Target, a bacterial lipoyl-binding domain-containing protein: MAEFTVVLPQYGMGMQDGEIVKWLKGPGDRVAEGENLVEVEAAKTTVEVPSPVSGTVLRIIAEEGETVDVRAPIMVIETE
Starting design, an antibody Fv numbered sequentially along each chain: VH: EVQLLESGGGLVQPGGSLRLSCAASGFTFSKTAMSWVRQAPGKGLEWVSAIRSRSGSTYYADSVKGRFTISRDNSKNTLYLQMNSLRAEDTAVYYCAKGPFNFDYWGQGTLVTVSS VL: DIQMTQSPSSLSASVGDRVTITCRASQSYGNLLNWYQQKPGKAPKLLIYATNNLDSGVPSRFSGSGSGTDFTLTISSLQPEDFATYYCQQLDEGNTLTFGQGTKVEIK

Predicted structure:
């Protein structure tokens, strides 16, 4: 049983942070690789962050309404 | 150009109180979680406290629970640490850090000395 | 609270040496382990986040690995600017953080 930390990706040159707009998944939810986890606003553009792995959401690290840095941890997924 | 500037350090007797401030700029303070980290002279780093931006939830190391209070004033872009019932072991440089977890930006620190 | 134990507490090495520092957590917690470098009189600098990701501007000679309770920072070829104290740091389940006690890397 392994744990995978999802971090906020850099979506554009110069992106340094993003606001967590809305979590689409929560603790206990099953997710497939590529399934969208969260809506993030950066530079007035909203993007959805896809899961890099399949598994079950263990915990949410970043709160809705918070601005987090690129590469900051936002969620933990239990794989396998 | 994230900037963090701590102030309010000084010499205080055991049992005394002190309030530290951290002035923040270069980011949206009201939406950003903030932390305090300290370092006793010649010793390692010790996380002290964090405050979340949305929920306002506060978290403390066991060594300071019940004695220290983290707070923020979003209208002034300022983070605070109220330190009560100070002990000699609280002597340290206190750093303000941006974020709850990944500390990419730190202030210069402010020295708190607790001695009789 | 989890405990973070670094090994060794100090080491002496020469420029060009491969240096390995380990960090052991008393409990497993999500592989949310960071490494920091600190030089005297300076605030710490983030090197590696989430076990094995280099922070922006960090030279590629630094690498991180590990999982569960055992984590490693490696410097593949030590440079003069790498003489510093290194700290691991982990988030625990109660949204608190713990730093390791530090590893001082000194010039031989």
């Amino acid at each position: 049983m392994a744990e995978f930390t999802v971090v906020l990706p850099q979506y554009g040159m110069g992106m340094q942070d993003g606001e967590i707009v809305k979590w689409l998944k929560g603790p206990g939810d099953r997710v497939a690789e590529g399934e969208n986890l969260v809506e993030v606003e950066a530079a007035k553009t909203t993007v959805e962050v896809p899961s890099p792995v399949s598994g079950t959401v263990l915990r949410i690290i970043a709160e809705e309404g918070e601005t987090v840095d690129v590469r900051a941890p936002i969620m933990v997924i239990e794989t396998e | 150009e994230v900037q963090l500037l701590e102030s309010g350090g000084g010499l205080v007797q055991p049992g005394g109180s002190l309030r530290l401030s951290c002035a923040a700029s270069g980011f949206t303070f009201s939406k950003t979680a903030m932390s305090w980290v300290r370092q006793a002279p010649g010793k390692g780093l010790e996380w002290v406290s964090a405050i979340r931006s949305r929920s306002g939830s506060t978290y403390y190391a066991d060594s300071v629970k019940g004695r220290f209070t983290i707070s923020r004033d979003n209208s002034k872009n300022t983070l605070y640490l109220q330190m009560n019932s100070l002990r000699a072991e609280d002597t340290a440089v206190y750093y303000c850090a941006k974020g709850p977890f990944n500390f990419d930006y730190w202030g210069q620190g402010t020295l708190v000395t607790v001695s009789s | 609270d989890i405990q973070m134990t670094q090994s060794p507490s100090s080491l002496s090495a020469s420029v060009g040496d491969r240096v390995t520092i380990t960090c052991r957590a008393s409990q497993s917690y999500g592989n949310l382990l960071n490494w920091y470098q600190q030089k005297p009189g300076k605030a710490p600098k983030l090197l590696i986040y989430a076990t094995n990701n280099l922070d922006s501007g960090v030279p590629s000679r630094f690498s991180g690995s590990g999982s569960g309770t055992d984590f490693t920072l490696t410097i593949s070829s030590l440079q003069p600017e790498d003489f510093a104290t290194y700290y691991c740091q982990q988030l625990d389940e109660g949204n608190t953080l713990t730093f390791g006690q530090g590893t001082k890397v000194e010039i031989k």

Every structure and every outcome below is computed, with each effect judged from a prediction model's view of the interface; nothing here is measured.

### Step 1: heavy-chain T32H and S53G

Q: Thr32 in CDR-H1 only grazes the target's Thr67. Ser53 in CDR-H2 packs against the target's Glu66 and hydrogen-bonds to it through both backbone and side chain. With T32H and S53G together, is predicted binding to the target tightened or loosened?

A: Loosened, by the look of it. The working design stays as it is. Neither new residue is placed reliably, so the new contacts can't be read. Glycine has no side chain to replace serine's hydrogen bond, which may contribute, but the pair can't be separated here.

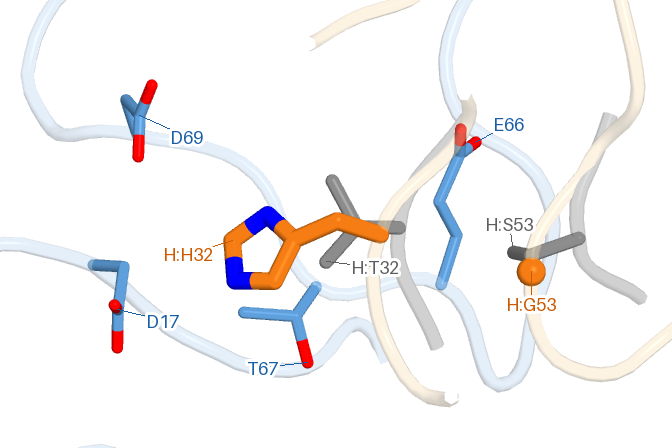
Heavy-chain T32H and S53G near target residues Asp17, Glu66, Thr67 and Asp69, with the old side chains in gray, the new ones in orange and the target in blue. Each close-up shows one of several predicted models, with close polar atoms joined by dashes; the text goes by what most predictions agree on, which may be fewer bonds.

### Step 2: heavy-chain S53R

Q: Ser53 is again the residue at stake, with its packing and paired hydrogen bonds to the target's Glu66. Would S53R, which puts a long positive side chain beside several acidic residues, be a predicted gain or loss for binding?

A: A predicted loss, so serine stays. The model offers no dependable position for Arg53. Opposite charge looks attractive on paper, but the bulk of arginine probably suits this spot poorly.

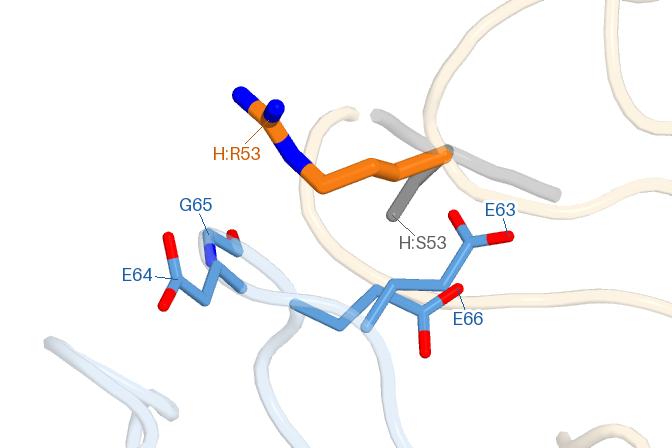
Heavy-chain S53R beside target residues Glu63, Glu64, Gly65 and Glu66.

### Step 3: heavy-chain R52Y and S55N

Q: Both residues sit in CDR-H2. Arg52 forms a salt bridge with the target's Glu66, packs on Glu63 and hydrogen-bonds through its side chain to the backbone of Ile61. Ser55 hydrogen-bonds to Glu63 through both backbone and side chain. Does swapping in R52Y and S55N hurt the binder's predicted binding?

A: Yes, it hurts predicted binding, and by a large margin. The working design is unchanged. The model is unsure where either new side chain goes. Tyrosine carries no positive charge, so the salt bridge to Glu66 can't survive; that likely matters, though the share owed to S55N is unknown.

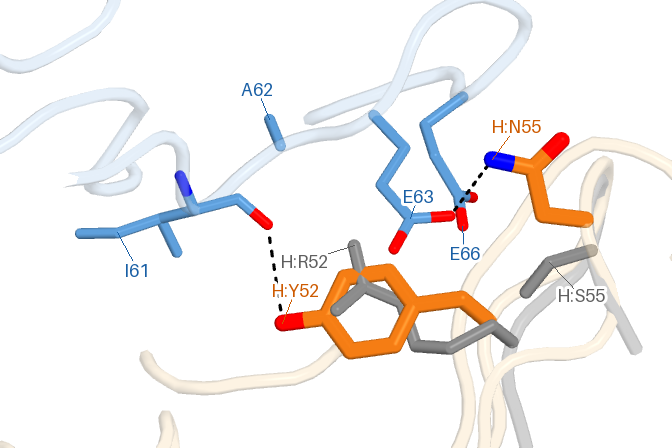
Heavy-chain R52Y and S55N facing target residues Ile61, Ala62, Glu63 and Glu66.

### Step 4: heavy-chain K31N and light-chain Y29D

Q: Lys31 in CDR-H1 packs on the target's Glu19, forms a salt bridge with it, and shares a backbone-to-backbone hydrogen bond with Thr67. Tyr29 in CDR-L1 lightly touches the target's Glu3 and Arg59. If K31N and Y29D were adopted, would they be worth keeping for binding purposes?

A: No, predicted binding declines with them, and both are dropped. Neither replacement settles into a position worth trusting. Asparagine is neutral and can't form Lys31's salt bridge, a plausible part of the loss, but Y29D may share the blame.

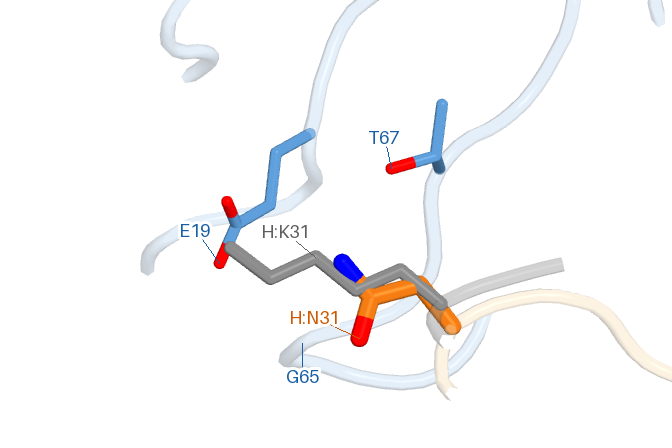
Heavy-chain K31N near target residues Glu19, Gly65 and Thr67.

### Step 5: heavy-chain N102A

Q: Asn102 in CDR-H3 uses its side chain to hydrogen-bond to the backbone of the target's Arg71. With N102A, is predicted binding tightened or loosened?

A: Loosened, by the look of it, and heavily. Asparagine stays. The model can't place Ala102 with confidence, but alanine's side chain can't hydrogen-bond at all, so losing that link to Arg71 is the likely reason.

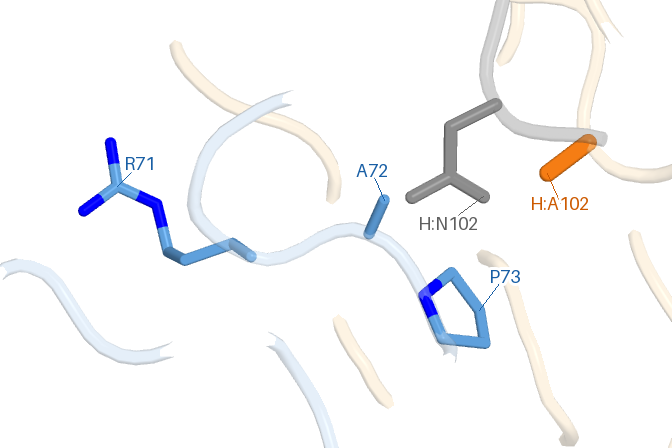
Heavy-chain N102A beside target residues Arg71, Ala72 and Pro73.

### Step 6: heavy-chain R52K

Q: Arg52 returns, with its salt bridge to the target's Glu66, its packing on Glu63 and its hydrogen bond to the backbone of Ile61. Would R52K, which keeps the positive charge, be a predicted gain or loss for binding?

A: A predicted loss, so arginine remains. Lys52 has no clear placement in the model. Since the charge is the same, charge alone seems not to be enough; arginine's larger, hydrogen-bond-rich end group probably serves this spot better.

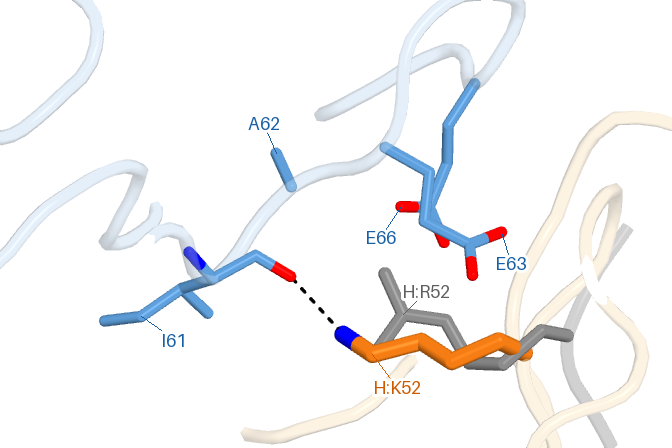
Heavy-chain R52K facing target residues Ile61, Ala62, Glu63 and Glu66.

### Step 7: heavy-chain R54G

Q: Arg54, also in CDR-H2, sits near the target's Glu63, Glu64, Gly65 and Glu66 but makes only light contact with them. Does R54G hurt the binder's predicted binding?

A: No, it helps, and Gly54 joins the working design. Gly54 still lightly touches Glu63, Glu64 and Glu66. The contacts barely change, so they don't explain the gain. They do show that the arginine had no salt bridge to lose.

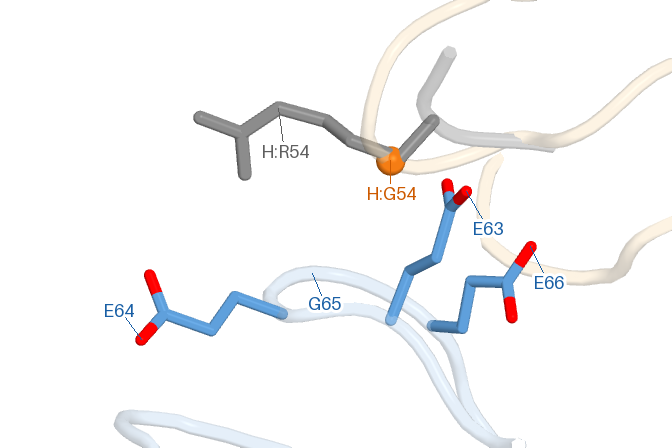
Heavy-chain R54G near target residues Glu63, Glu64, Gly65 and Glu66.

### Step 8: light-chain E93Y

Q: Glu93 in CDR-L3 lightly touches the target's Arg59, an oppositely charged partner. If E93Y were adopted, would it be worth keeping for binding purposes?

A: Yes, predicted binding improves with it, and Tyr93 is carried forward. The tyrosine now packs on Arg59, while heavy-chain Phe101 loses its packing on the target's Ile61. A broad aromatic ring likely gives Arg59 more surface to rest against than glutamate did.

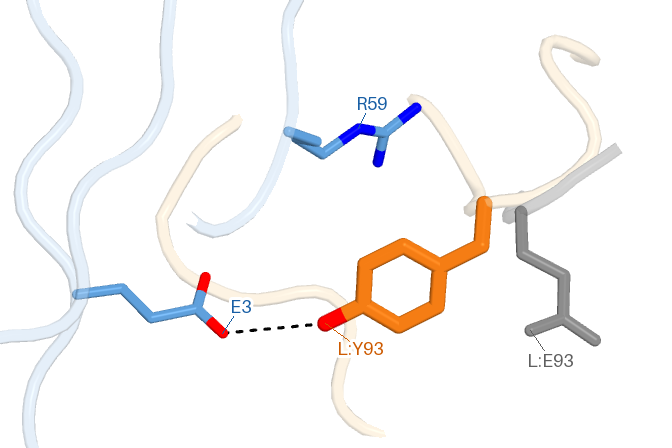
Light-chain E93Y beside target residues Glu3 and Arg59.

### Step 9: heavy-chain T32H

Q: Thr32 still only brushes the target's Thr67. With T32H on its own, is predicted binding tightened or loosened?

A: Loosened, by the look of it, so threonine stays. Yet His32 packs on Thr67 and its side chain hydrogen-bonds to that residue's backbone. Neighboring Lys31 loses its packing on the target's Glu19. The contacts don't settle why the balance is unfavorable.

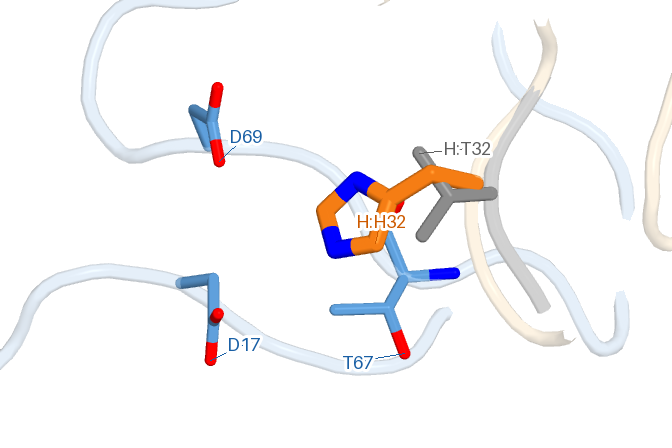
Heavy-chain T32H near target residues Asp17, Thr67 and Asp69.

### Step 10: heavy-chain T32I

Q: At the same position, with the same faint touch on the target's Thr67, would the greasy swap T32I be a predicted gain or loss for binding?

A: A predicted loss, and the working design is unchanged. Ile32 does pack on Thr67, so closer contact again fails to bring a better result. The listed contacts offer no clear reason.

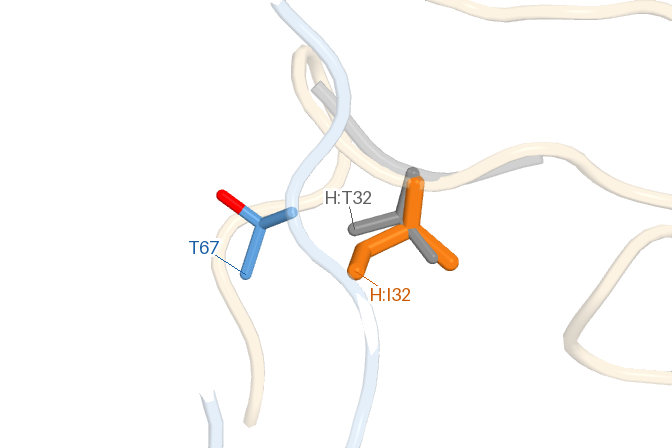
Heavy-chain T32I against target residue Thr67.

### Step 11: heavy-chain K98R and light-chain L32S

Q: Lys98 in CDR-H3 forms a salt bridge with the target's Asp69. Leu32 in CDR-L1 packs on a largely nonpolar patch of Thr5, Ile61, Pro73 and Val76. Does the pair K98R and L32S hurt the binder's predicted binding?

A: Yes, it hurts predicted binding by a large margin, and neither swap is kept. Both new side chains are poorly defined in the model. K98R preserves the charge, whereas L32S puts a small polar group where a greasy one was. The latter is the more obvious suspect, but the pair doesn't prove it.

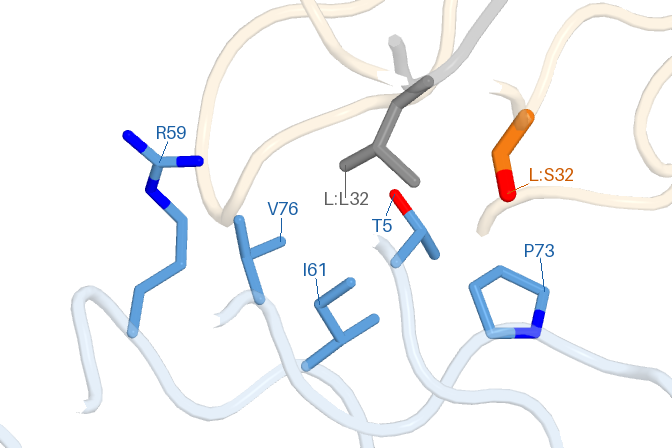
Light-chain L32S near target residues Thr5, Arg59, Ile61, Pro73 and Val76.

### Step 12: light-chain L32W

Q: Leu32 packs on the target's Thr5, Ile61, Pro73 and Val76. If L32W were adopted, would this larger nonpolar side chain be worth keeping for binding purposes?

A: No, predicted binding declines with it, and leucine stays. Trp32 packs on Thr5, Val7, Ala72 and Pro73, giving up Ile61 and Val76. Heavy-chain Phe101 regains packing on Ile61, but light-chain Ala50 loses its packing on Thr5 and light-chain Asp92 loses its backbone hydrogen bond to Arg59. Tryptophan's size probably disturbs a patch that leucine fits.

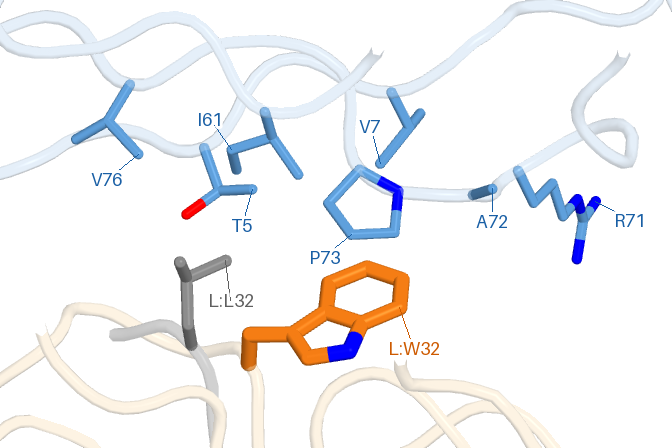
Light-chain L32W among target residues Thr5, Val7, Ile61, Arg71, Ala72, Pro73 and Val76.

### Step 13: light-chain G30P and Y93I

Q: Gly30 in CDR-L1 makes slight contact with the target's Glu3, and Tyr93 packs on Arg59. With G30P and Y93I, is predicted binding tightened or loosened?

A: Loosened, by the look of it; both swaps are set aside. Pro30 gains packing on Glu3, but Ile93 only skims Arg59, and light-chain Ala50 again loses its packing on Thr5. Losing the aromatic ring at 93 may contribute, though G30P clouds the picture.

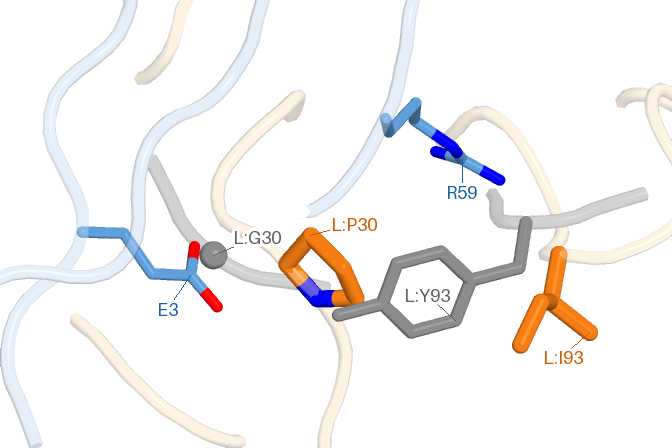
Light-chain G30P and Y93I near target residues Glu3 and Arg59.

### Step 14: heavy-chain S53A and G54S

Q: Ser53 hydrogen-bonds to the target's Glu66 through backbone and side chain, while Gly54 lightly touches Glu63, Glu64 and Glu66. Would S53A and G54S together be a predicted gain or loss for binding?

A: A predicted gain, and both enter the working design. Ala53 keeps the backbone hydrogen bond to Glu66 and packs on it. Ser54 packs on Gly65, and its side chain hydrogen-bonds to the backbone of Glu64. That new polar contact may help, but the two swaps aren't separated.

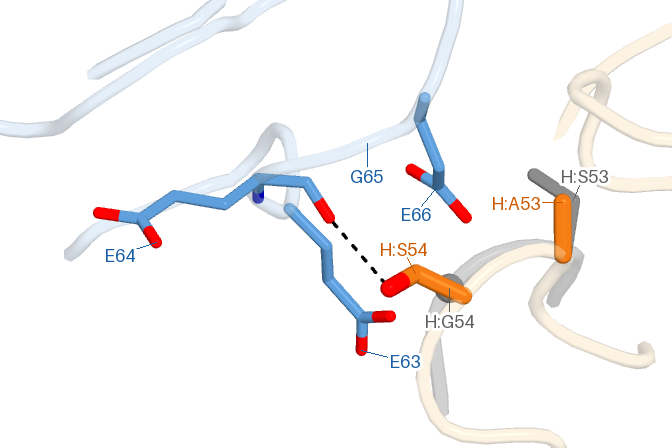
Heavy-chain S53A and G54S along target residues Glu63, Glu64, Gly65 and Glu66.

### Step 15: heavy-chain T32H

Q: The neighboring CDR-H2 loop has changed, but Thr32 still just grazes the target's Thr67. Does T32H hurt the binder's predicted binding in this new setting?

A: Yes, it hurts predicted binding, and threonine is retained. His32 again packs on Thr67 and hydrogen-bonds through its side chain to the backbone there. This time no loss of Lys31 packing accompanies it, so that earlier loss can't be the whole story. The cause remains open.

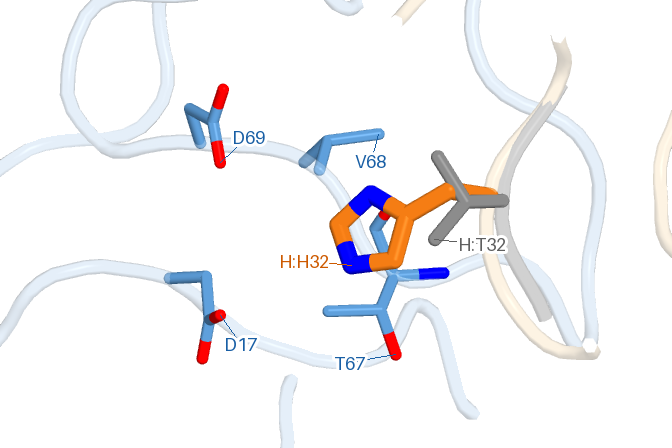
Heavy-chain T32H near target residues Asp17, Thr67, Val68 and Asp69.

### Step 16: light-chain Y93E

Q: Tyr93 now packs on the target's Arg59 and hydrogen-bonds through its side chain to Glu3. If Y93E were adopted, restoring the original residue, would it be worth keeping for binding purposes?

A: No, predicted binding declines with it, so tyrosine stays. Glu93 only lightly touches Arg59, and the hydrogen bond to Glu3 is gone. A negative side chain is likely a poor neighbor for Glu3, and it lacks tyrosine's aromatic surface.

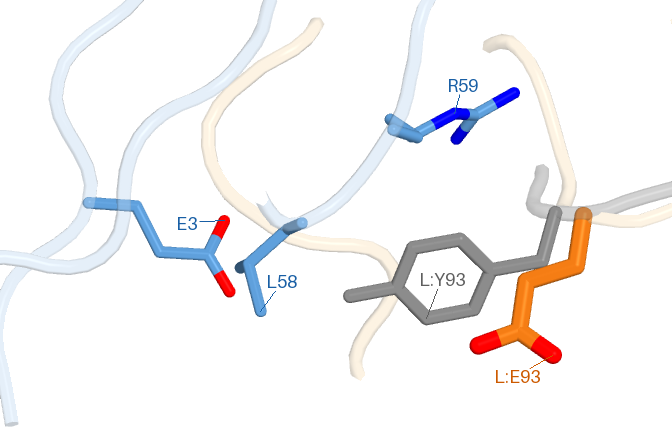
Light-chain Y93E near target residues Glu3, Leu58 and Arg59.

### Step 17: heavy-chain A53G and F101V

Q: Ala53 packs on the target's Glu66 and holds a backbone hydrogen bond to it. Phe101 in CDR-H3 packs on Ile61 and Pro73. With A53G and F101V, is predicted binding tightened or loosened?

A: Tightened, by the look of it, and both swaps are adopted. Gly53 keeps the backbone hydrogen bond but not the packing, and Val101 only brushes Ile61. Meanwhile, Ser54 gains a backbone hydrogen bond to Glu63. That may offset the lost packing, but which swap drives the gain is unresolved.

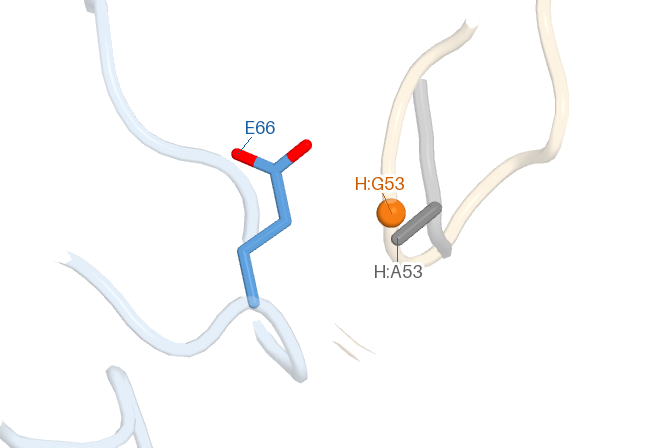
Heavy-chain A53G beside target residue Glu66.

### The final design

The design from this last step is the overall best, with predicted binding far better than the starting design's. It carries heavy-chain S53G, R54S and F101V, plus light-chain E93Y.

Final design: VH: EVQLLESGGGLVQPGGSLRLSCAASGFTFSKTAMSWVRQAPGKGLEWVSAIRGSSGSTYYADSVKGRFTISRDNSKNTLYLQMNSLRAEDTAVYYCAKGPVNFDYWGQGTLVTVSS VL: DIQMTQSPSSLSASVGDRVTITCRASQSYGNLLNWYQQKPGKAPKLLIYATNNLDSGVPSRFSGSGSGTDFTLTISSLQPEDFATYYCQQLDYGNTLTFGQGTKVEIK

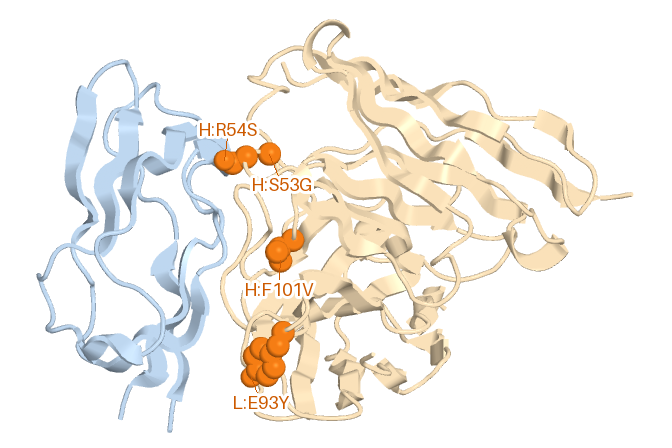
The whole final complex, with the target in pale blue, the binder in pale orange and the side chains that differ from the start as orange spheres.

### What this target wants from a binder

The predictions favor positive side chains where the target is acidic, provided they are well placed. Heavy-chain Arg52 answers Glu66, and even lysine is a poorer choice there. Lys31 pairs with Glu19 and Lys98 with Asp69; both look worth keeping, though each was tested only alongside another swap. Extra arginine nearby isn't favored: R53 does worse than serine, and R54 does worse than glycine.

Next to those charges, CDR-H2 favors small residues. At 53, serine, alanine and glycine can all keep a backbone hydrogen bond to Glu66, and glycine sits in the best design, although it first appeared in a losing pair. At 54, serine adds polar contacts with Glu63 and Glu64. Ser55 also hydrogen-bonds to Glu63, so it's sensible to leave it alone.

CDR-H3 needs a polar side chain at 102, where asparagine far outperforms alanine. Position 101 tolerates valine, at least alongside Gly53. On the light chain, Leu32 suits the nonpolar patch around Ile61, Pro73 and Val76; tryptophan is predicted to be worse, and serine is suspect. Tyr93 is favored over glutamate beside Arg59, and isoleucine looks no better.

Finally, more contact isn't always better. Histidine and isoleucine at heavy-chain 32 both touch Thr67 more closely than threonine does, yet both are predicted to weaken binding.